Substitutions in a minibinder against GldD

The target is the gliding motility lipoprotein GldD from Lutibacter.

Target sequence: MKNILLVIIILFASCKPCQTINYTLSNPVSAKTMNCPENGDCSLELIPNKSLEFKKDEFGISYPIITEGNKTILKYTYNRNPITNIQDSNYTEIVYAELDKTIEEISLTSKELQTIKLYFGRLCYCKGETGFYPIKNGNFKMVKSGKNNLIIDIEFEISEVPQIISKISETISLKSNKTN

Starting binder sequence: MEYVEMVKEAAEEYGIDVKFTDDYEIYESSDNLVLVVKTEDGTLFHAFYEKDEDGNFKLVYFIKRSKGDSYMYRV

This is the structural model for those sequences.
Amino acid sequence: MKNILLVIIILFASCKPCQTINYTLSNPVSAKTMNCPENGDCSLELIPNKSLEFKKDEFGISYPIITEGNKTILKYTYNRNPITNIQDSNYTEIVYAELDKTIEEISLTSKELQTIKLYFGRLCYCKGETGFYPIKNGNFKMVKSGKNNLIIDIEFEISEVPQIISKISETISLKSNKTN
Amino acid sequence: MEYVEMVKEAAEEYGIDVKFTDDYEIYESSDNLVLVVKTEDGTLFHAFYEKDEDGNFKLVYFIKRSKGDSYMYRV
């Protein structure tokens, strides 16, 4: 009565390759950009230990609030050179996002872009065409490259205001920037 | 308050004569400050400040906002 099955237990519990560790920043890092429009400067920064929120004013225009927190802010900035002899010719575009403290690979499309608070800012002396706007059309991709690098690709379209920057493709090192 | 006076003085250099109310919001972190303040005629000012090398907040720009209109002024 009781036939105990001989179970050949194959004990090869191979752990799939352990995932590479996620990045955690202690200090801000930045990258020079390779494809900045002429007559301006472009930079991409990752700023740890912050919290990003966009509040909307009574006229429906958003503005950023940056406070101490446990997130990482992505800030891309395009600054056009001022025009000689025109004092109010300064022009800036900004892209903001809020990433987790531990930076992981991300691939998001239009409907998902607000999960990282992806916003476009236009700052200029230009009637009615300044402020911050949610990016609702585009994609955001962040992938690892080698041990200490991220490749960040953002493509987007804004209809509320003019834009110069519609594509960001940068490689950023997560090691500390050089001190000088 | 000091920050409201800073944006008032900057606006006056642009020829903007403003009377701010006591209706304001301030948001401060270790390296930036945002002031949102209303004027008596119903416009809003958004002022952005950054720390200088001495640890003092300096006004960088402000945005004057009304219904359907907004302008950024760099300081």

All structures and binding outcomes here are computed predictions, and none was measured in an assay.

The first candidate had tyrosine in place of Ser29, histidine in place of Arg65 and histidine in place of Met72, producing a large predicted loss in binding. In the parent sequence, Ser29 touched target Thr67 and Glu68, Arg65 formed a salt bridge with target Asp57, and Met72 lay against target Leu123 and Cys124. The candidate could not be placed reliably on the target, and no single substitution could be blamed.

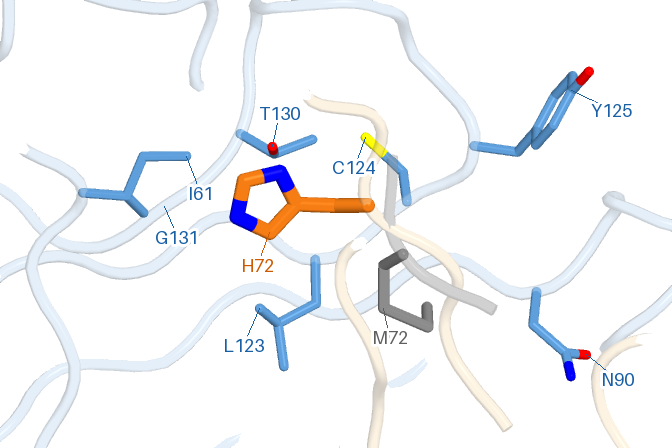
Histidine in place of binder Met72 near target Leu123 and Cys124, with the old side chain gray, the new one orange and target residues blue. Here and below, any dashes link polar atoms that lie close in one sampled model; a bond that most other predictions lack is treated as absent in the text.

With tyrosine in place of His46 and lysine in place of Arg74, the predicted verdict was neutral. Tyr46 did what histidine had done, hydrogen bonding to target Asp57 and resting against target Tyr63. Lys74 still touched target Asn90 but lacked arginine's hydrogen bond to target Thr92. A new salt bridge from binder Glu50 to target Lys75 may have compensated.

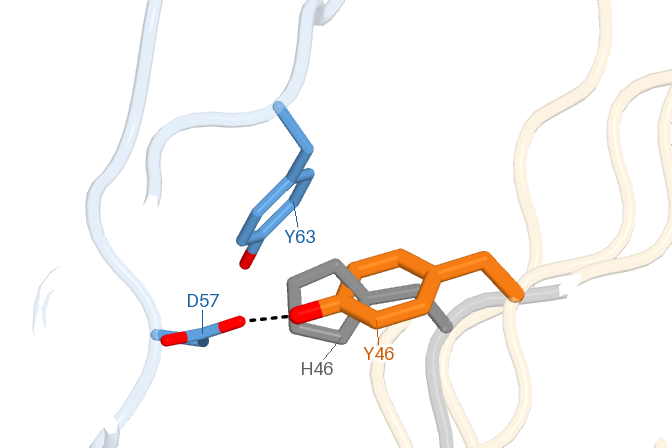
Tyrosine in place of binder His46, with target Asp57 and Tyr63.

Introducing tryptophan in place of Val36 and asparagine in place of Ser70 decreased predicted affinity. The much larger Trp36 found only valine's existing partner, target Tyr63, while Asn70 settled against target Thr130, which serine had grazed. Binder Leu44 lost touch with target Phe59, so the added bulk may have disturbed the neighboring strand.

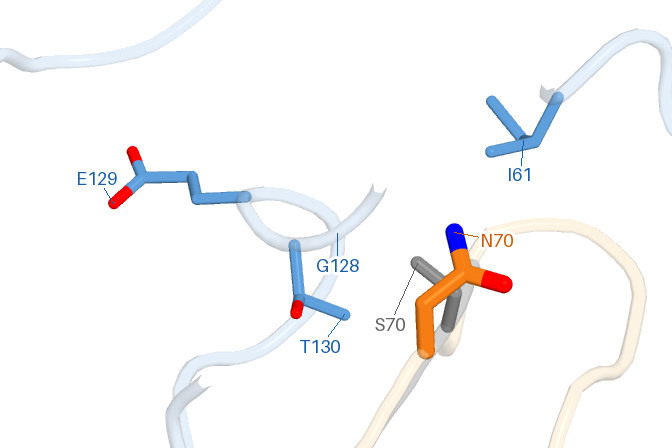
Asparagine in place of binder Ser70, with target Gly128, Glu129 and Thr130.

Next came glutamate in place of Leu44, lysine in place of Tyr61 and glycine in place of Arg65, which greatly destabilized the modelled complex. No dependable binding arrangement emerged. Leu44 had touched target Asp57 and Phe59, and Tyr61 had touched target Leu123. Putting an acid near Asp57 while removing its arginine partner was one plausible cause.

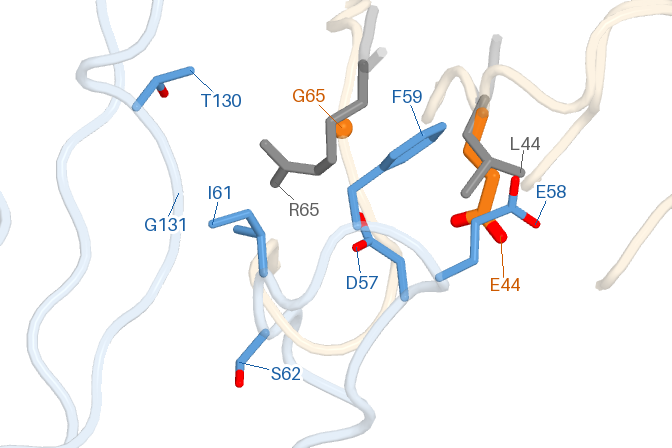
Glycine in place of binder Arg65 and glutamate in place of Leu44, overlaid on the parent's pose near target Asp57 and Phe59.

Added to the parent sequence, proline in place of Val36 and aspartate in place of Ser70 produced a predicted loss in binding. Asp70 made hydrogen bonds with target Gly128 and Thr130, but Pro36 scarcely reached target Tyr63, and binder Leu44 again left target Phe59. Proline lacks a backbone hydrogen bond donor and suits strands poorly, which may have outweighed the new bonds.

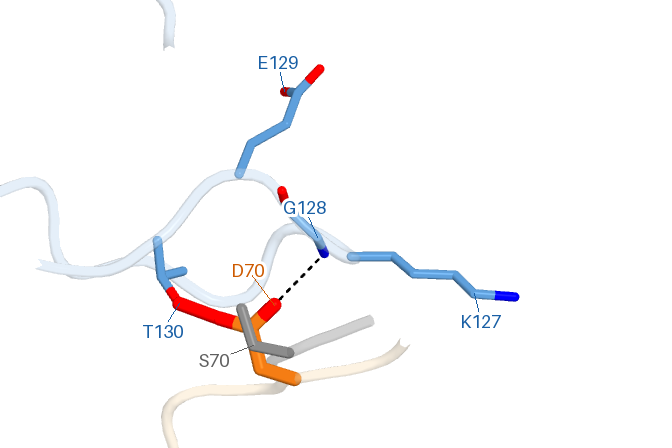
Aspartate in place of binder Ser70, with target Gly128 and Thr130.

For tryptophan in place of Tyr27 and alanine in place of Tyr61, the computed verdict was neutral. Trp27 kept target Lys55 and Ile65 and also reached target Tyr63, whereas Ala61 gave up target Leu123. Some contacts near the binder's C-terminus also disappeared. Gains and losses may have cancelled.

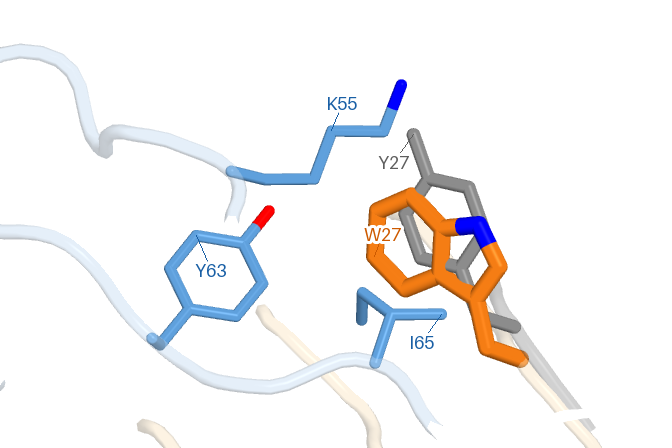
Tryptophan in place of binder Tyr27, with target Lys55, Tyr63 and Ile65.

Introducing aspartate in place of Tyr27, threonine in place of Ser30 and phenylalanine in place of Leu44 lowered predicted affinity. Asp27 formed a salt bridge with target Lys55, as did binder Glu25. However, Thr30 kept serine's bonds to target Glu68 without the one to Lys50, and Phe44 touched target Glu58 instead of Asp57 and Phe59. Exposed salt bridges compete with water and may have been poor compensation.

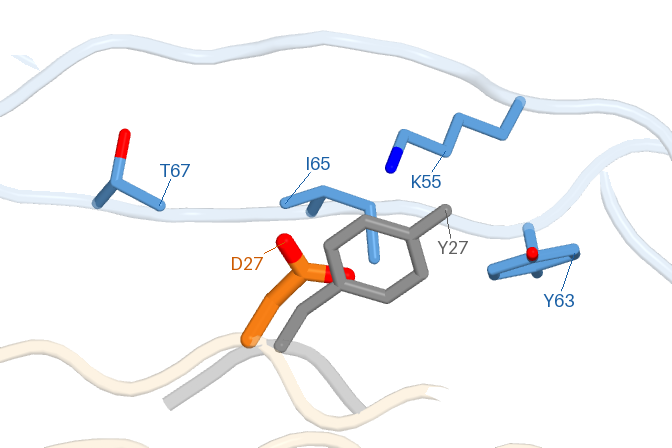
Aspartate in place of binder Tyr27, with target Lys55 and Ile65.

The outcome of arginine in place of Lys38 and aspartate in place of Tyr71 was essentially unchanged predicted stability. Arg38 preserved the salt bridge to target Glu58. Asp71 stayed against target Tyr125 and exchanged tyrosine's packing against target Lys127 for hydrogen bonds to the backbone of Cys126 and Lys127. Binder Leu44 lost target Phe59 here too, so that contact was unlikely to explain the earlier declines by itself.

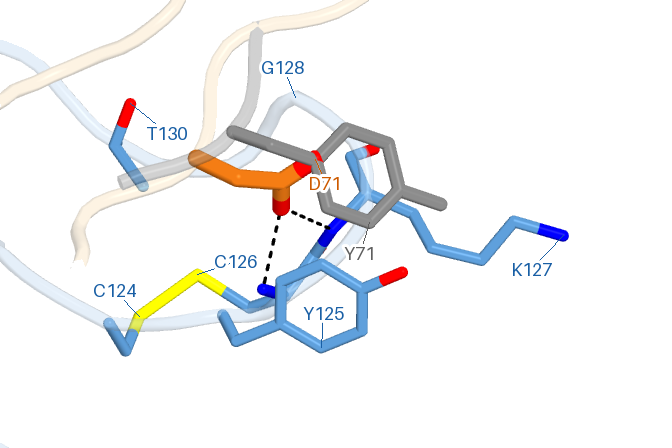
Aspartate in place of binder Tyr71, with target Tyr125, Cys126 and Lys127.

Glutamine in place of Glu28, histidine in place of Lys38 and arginine in place of Tyr61 together produced a large predicted loss in binding, with no trustworthy placement on the target. Glu28 had only brushed target Thr67. Likelier causes were that mostly uncharged histidine could not replace lysine opposite target Glu58, or that a positive charge was unwelcome beside target Leu123.

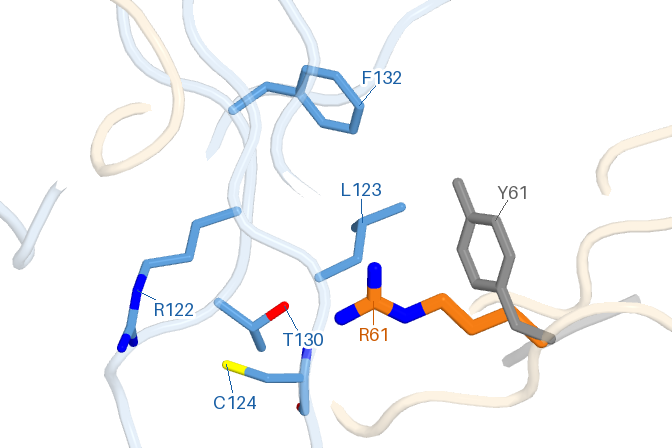
Arginine in place of binder Tyr61, overlaid on the parent's pose near target Arg122, Leu123 and Phe132.

Looking at isoleucine in place of Glu28 and phenylalanine in place of His46, the predicted verdict was favorable, and this candidate became the parent sequence. Ile28 only skimmed target Ile66 and Thr67. Phe46 gave up the hydrogen bond to target Asp57 but stayed against it and target Tyr63. Elsewhere, binder Glu50 paired with target Lys75, Tyr61 reached target Ile94, and Arg74 reached target Pro82. A less polar ring at 46 or isoleucine's preference for strands could have helped, but their effects were not separated.

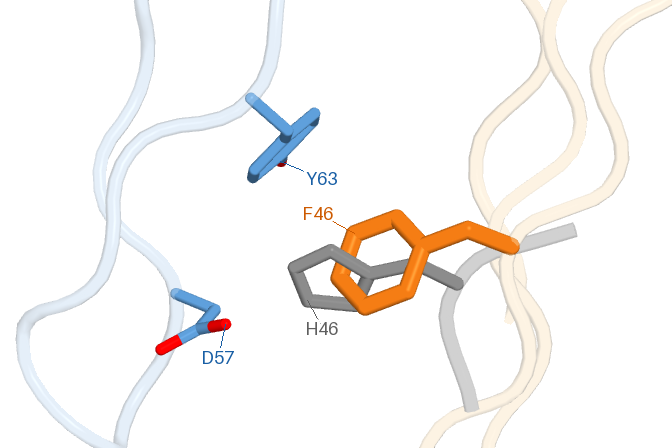
Phenylalanine in place of binder His46, with target Asp57 and Tyr63.

Introducing aspartate in place of Glu25, tyrosine in place of Phe46 and serine in place of Arg65 decreased predicted affinity. The shorter Asp25 lost glutamate's hydrogen bond to target Tyr63. Tyr46 and Ser65 both hydrogen bonded to target Asp57, but arginine's salt bridge and its packing against target Phe59 and Ile61 were gone. Small polar contacts apparently could not make up for the longer side chains.

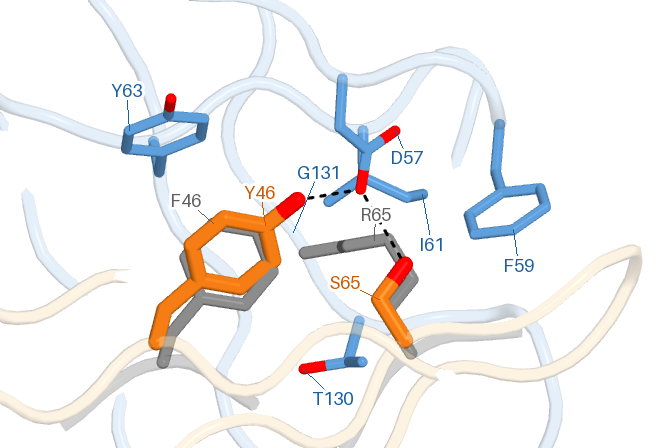
Serine in place of binder Arg65 and tyrosine in place of Phe46, with target Asp57, Phe59, Ile61 and Tyr63.

Serine in place of Asn32 and phenylalanine in place of Met72 stabilized the modelled complex, and both were carried forward. Ser32 had less contact with target Ile66 than asparagine had, although binder Ser29 now touched it. Phe72 retained methionine's contacts with target Leu123 and Cys124, including the backbone hydrogen bond to Cys124, and extended to target Asn90, Tyr91 and Thr92. That broader coverage was the likelier source of the gain.

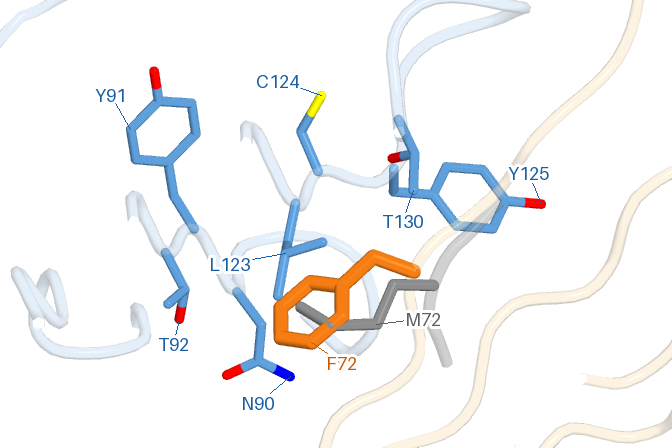
Phenylalanine in place of binder Met72, with target Asn90, Tyr91, Thr92, Leu123 and Cys124.

In the new parent sequence, leucine in place of Phe46 and alanine in place of Arg65 produced a large predicted loss in binding and left the binder's position uncertain. Both original residues had contacted target Asp57, with Phe46 also against target Tyr63 and Arg65 also bonded to the backbone of target Thr130. Removing the ring and the charge together probably left this patch with too little support.

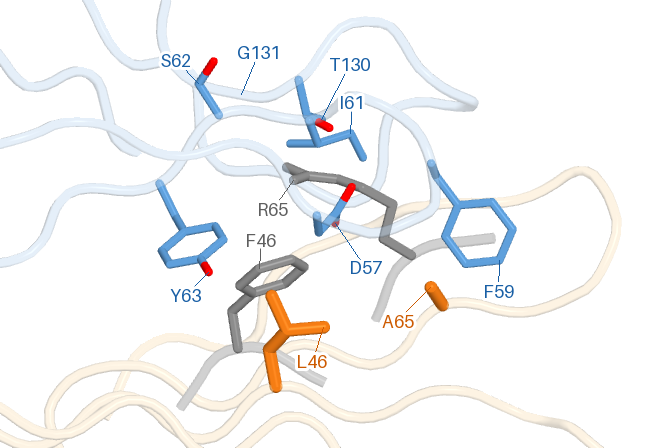
Alanine in place of binder Arg65 and leucine in place of Phe46, overlaid on the parent's pose near target Asp57, Tyr63 and Thr130.

With phenylalanine in place of Tyr61 and glutamine in place of Tyr71, the predicted verdict was neutral. Phe61 still met target Leu123, suggesting the hydroxyl was dispensable in this parent. Gln71 kept target Tyr125 but lost Cys126 and Lys127. As with aspartate earlier, position 71 seemed to manage without a ring.

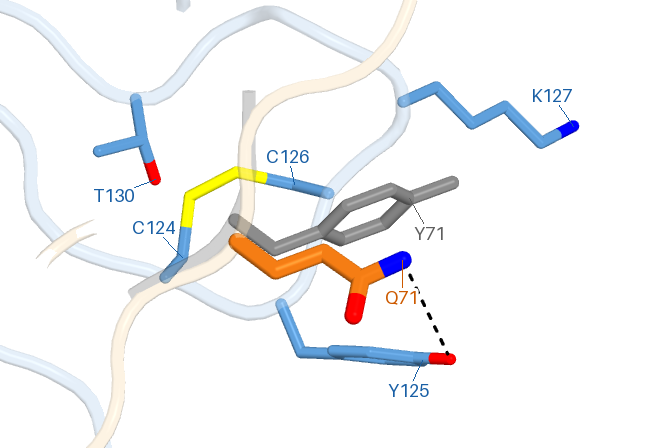
Glutamine in place of binder Tyr71, with target Tyr125, Cys126 and Lys127.

Introducing asparagine in place of Ser30, methionine in place of Ser32 and glutamate in place of Phe46 sharply decreased predicted affinity. Met32 made fuller contact with target Ile66, but Asn30 held only target Glu68 and lost the bond to Lys50. Glu46 still touched target Tyr63 but brought a negative charge close to target Asp57, and binder Asp31 similarly approached target Glu68. Repulsion between these acids probably contributed.

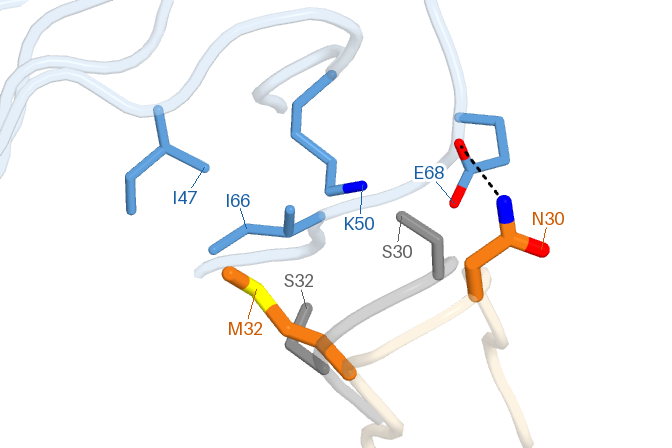
Asparagine in place of binder Ser30 and methionine in place of Ser32, with target Lys50, Ile66 and Glu68.

The outcome of glutamate in place of Asp23, tryptophan in place of Ile63 and tyrosine in place of Phe72 was a more stable modelled complex, and all were kept. Position 23 had no lasting target contact either way. Ile63 had touched only target Thr130, whereas Trp63 also covered target Leu123 and Phe132. Tyr72 kept phenylalanine's packing and hydrogen bonded to target Thr92, though the backbone bond to Cys124 dropped out. Binder Tyr61 also engaged target Lys75 and Ile94. Fuller aromatic coverage around target Leu123 plausibly explained the gain, without either ring being tested alone.

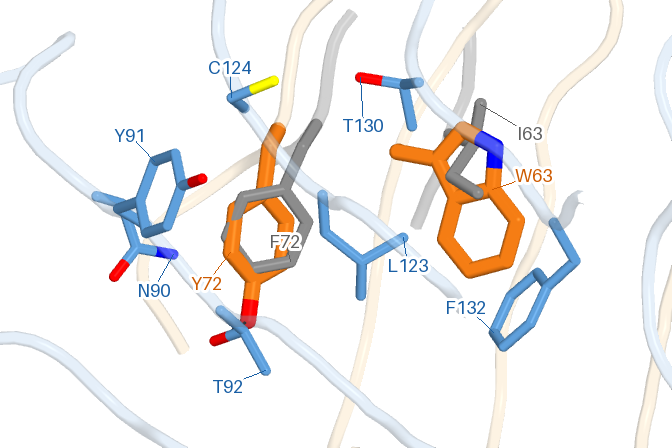
Tyrosine in place of binder Phe72 and tryptophan in place of Ile63, with target Thr92, Leu123, Thr130 and Phe132.

That candidate was the best overall, with a confidently modelled interface and far better predicted binding than the start. It carried Glu23, Ile28, Ser32, Phe46, Trp63 and Tyr72.

Final binder sequence: MEYVEMVKEAAEEYGIDVKFTDEYEIYISSDSLVLVVKTEDGTLFFAFYEKDEDGNFKLVYFWKRSKGDSYYYRV

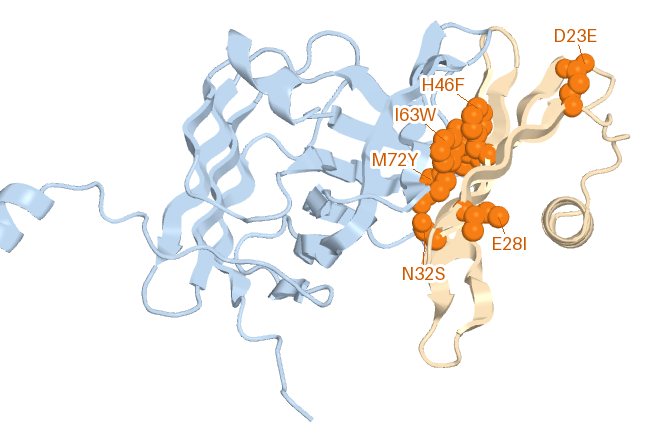
The final complex, with the target pale blue, the binder pale orange and side chains that differ from the start as orange spheres.

For this target, the predictions favored aromatic side chains over two patches: tryptophan at binder position 63 and phenylalanine or tyrosine at 72 around target Leu123, and phenylalanine at 46 against target Tyr63. They also favored keeping binder Arg65 opposite target Asp57, since every candidate that replaced it fared worse. Supporting roles went to a positive residue at 38 facing target Glu58, Glu25 reaching target Tyr63, Ser30 bridging target Lys50 and Glu68, and Val36 and Leu44 in the binder's strands. Binder position 71 tolerated polar residues.

The predictions argued against acids near target Asp57, positive charge at binder position 61, proline or tryptophan at 36, and giving up packing just to add a hydrogen bond or salt bridge. Every candidate combined substitutions, so each of these preferences remains an inference.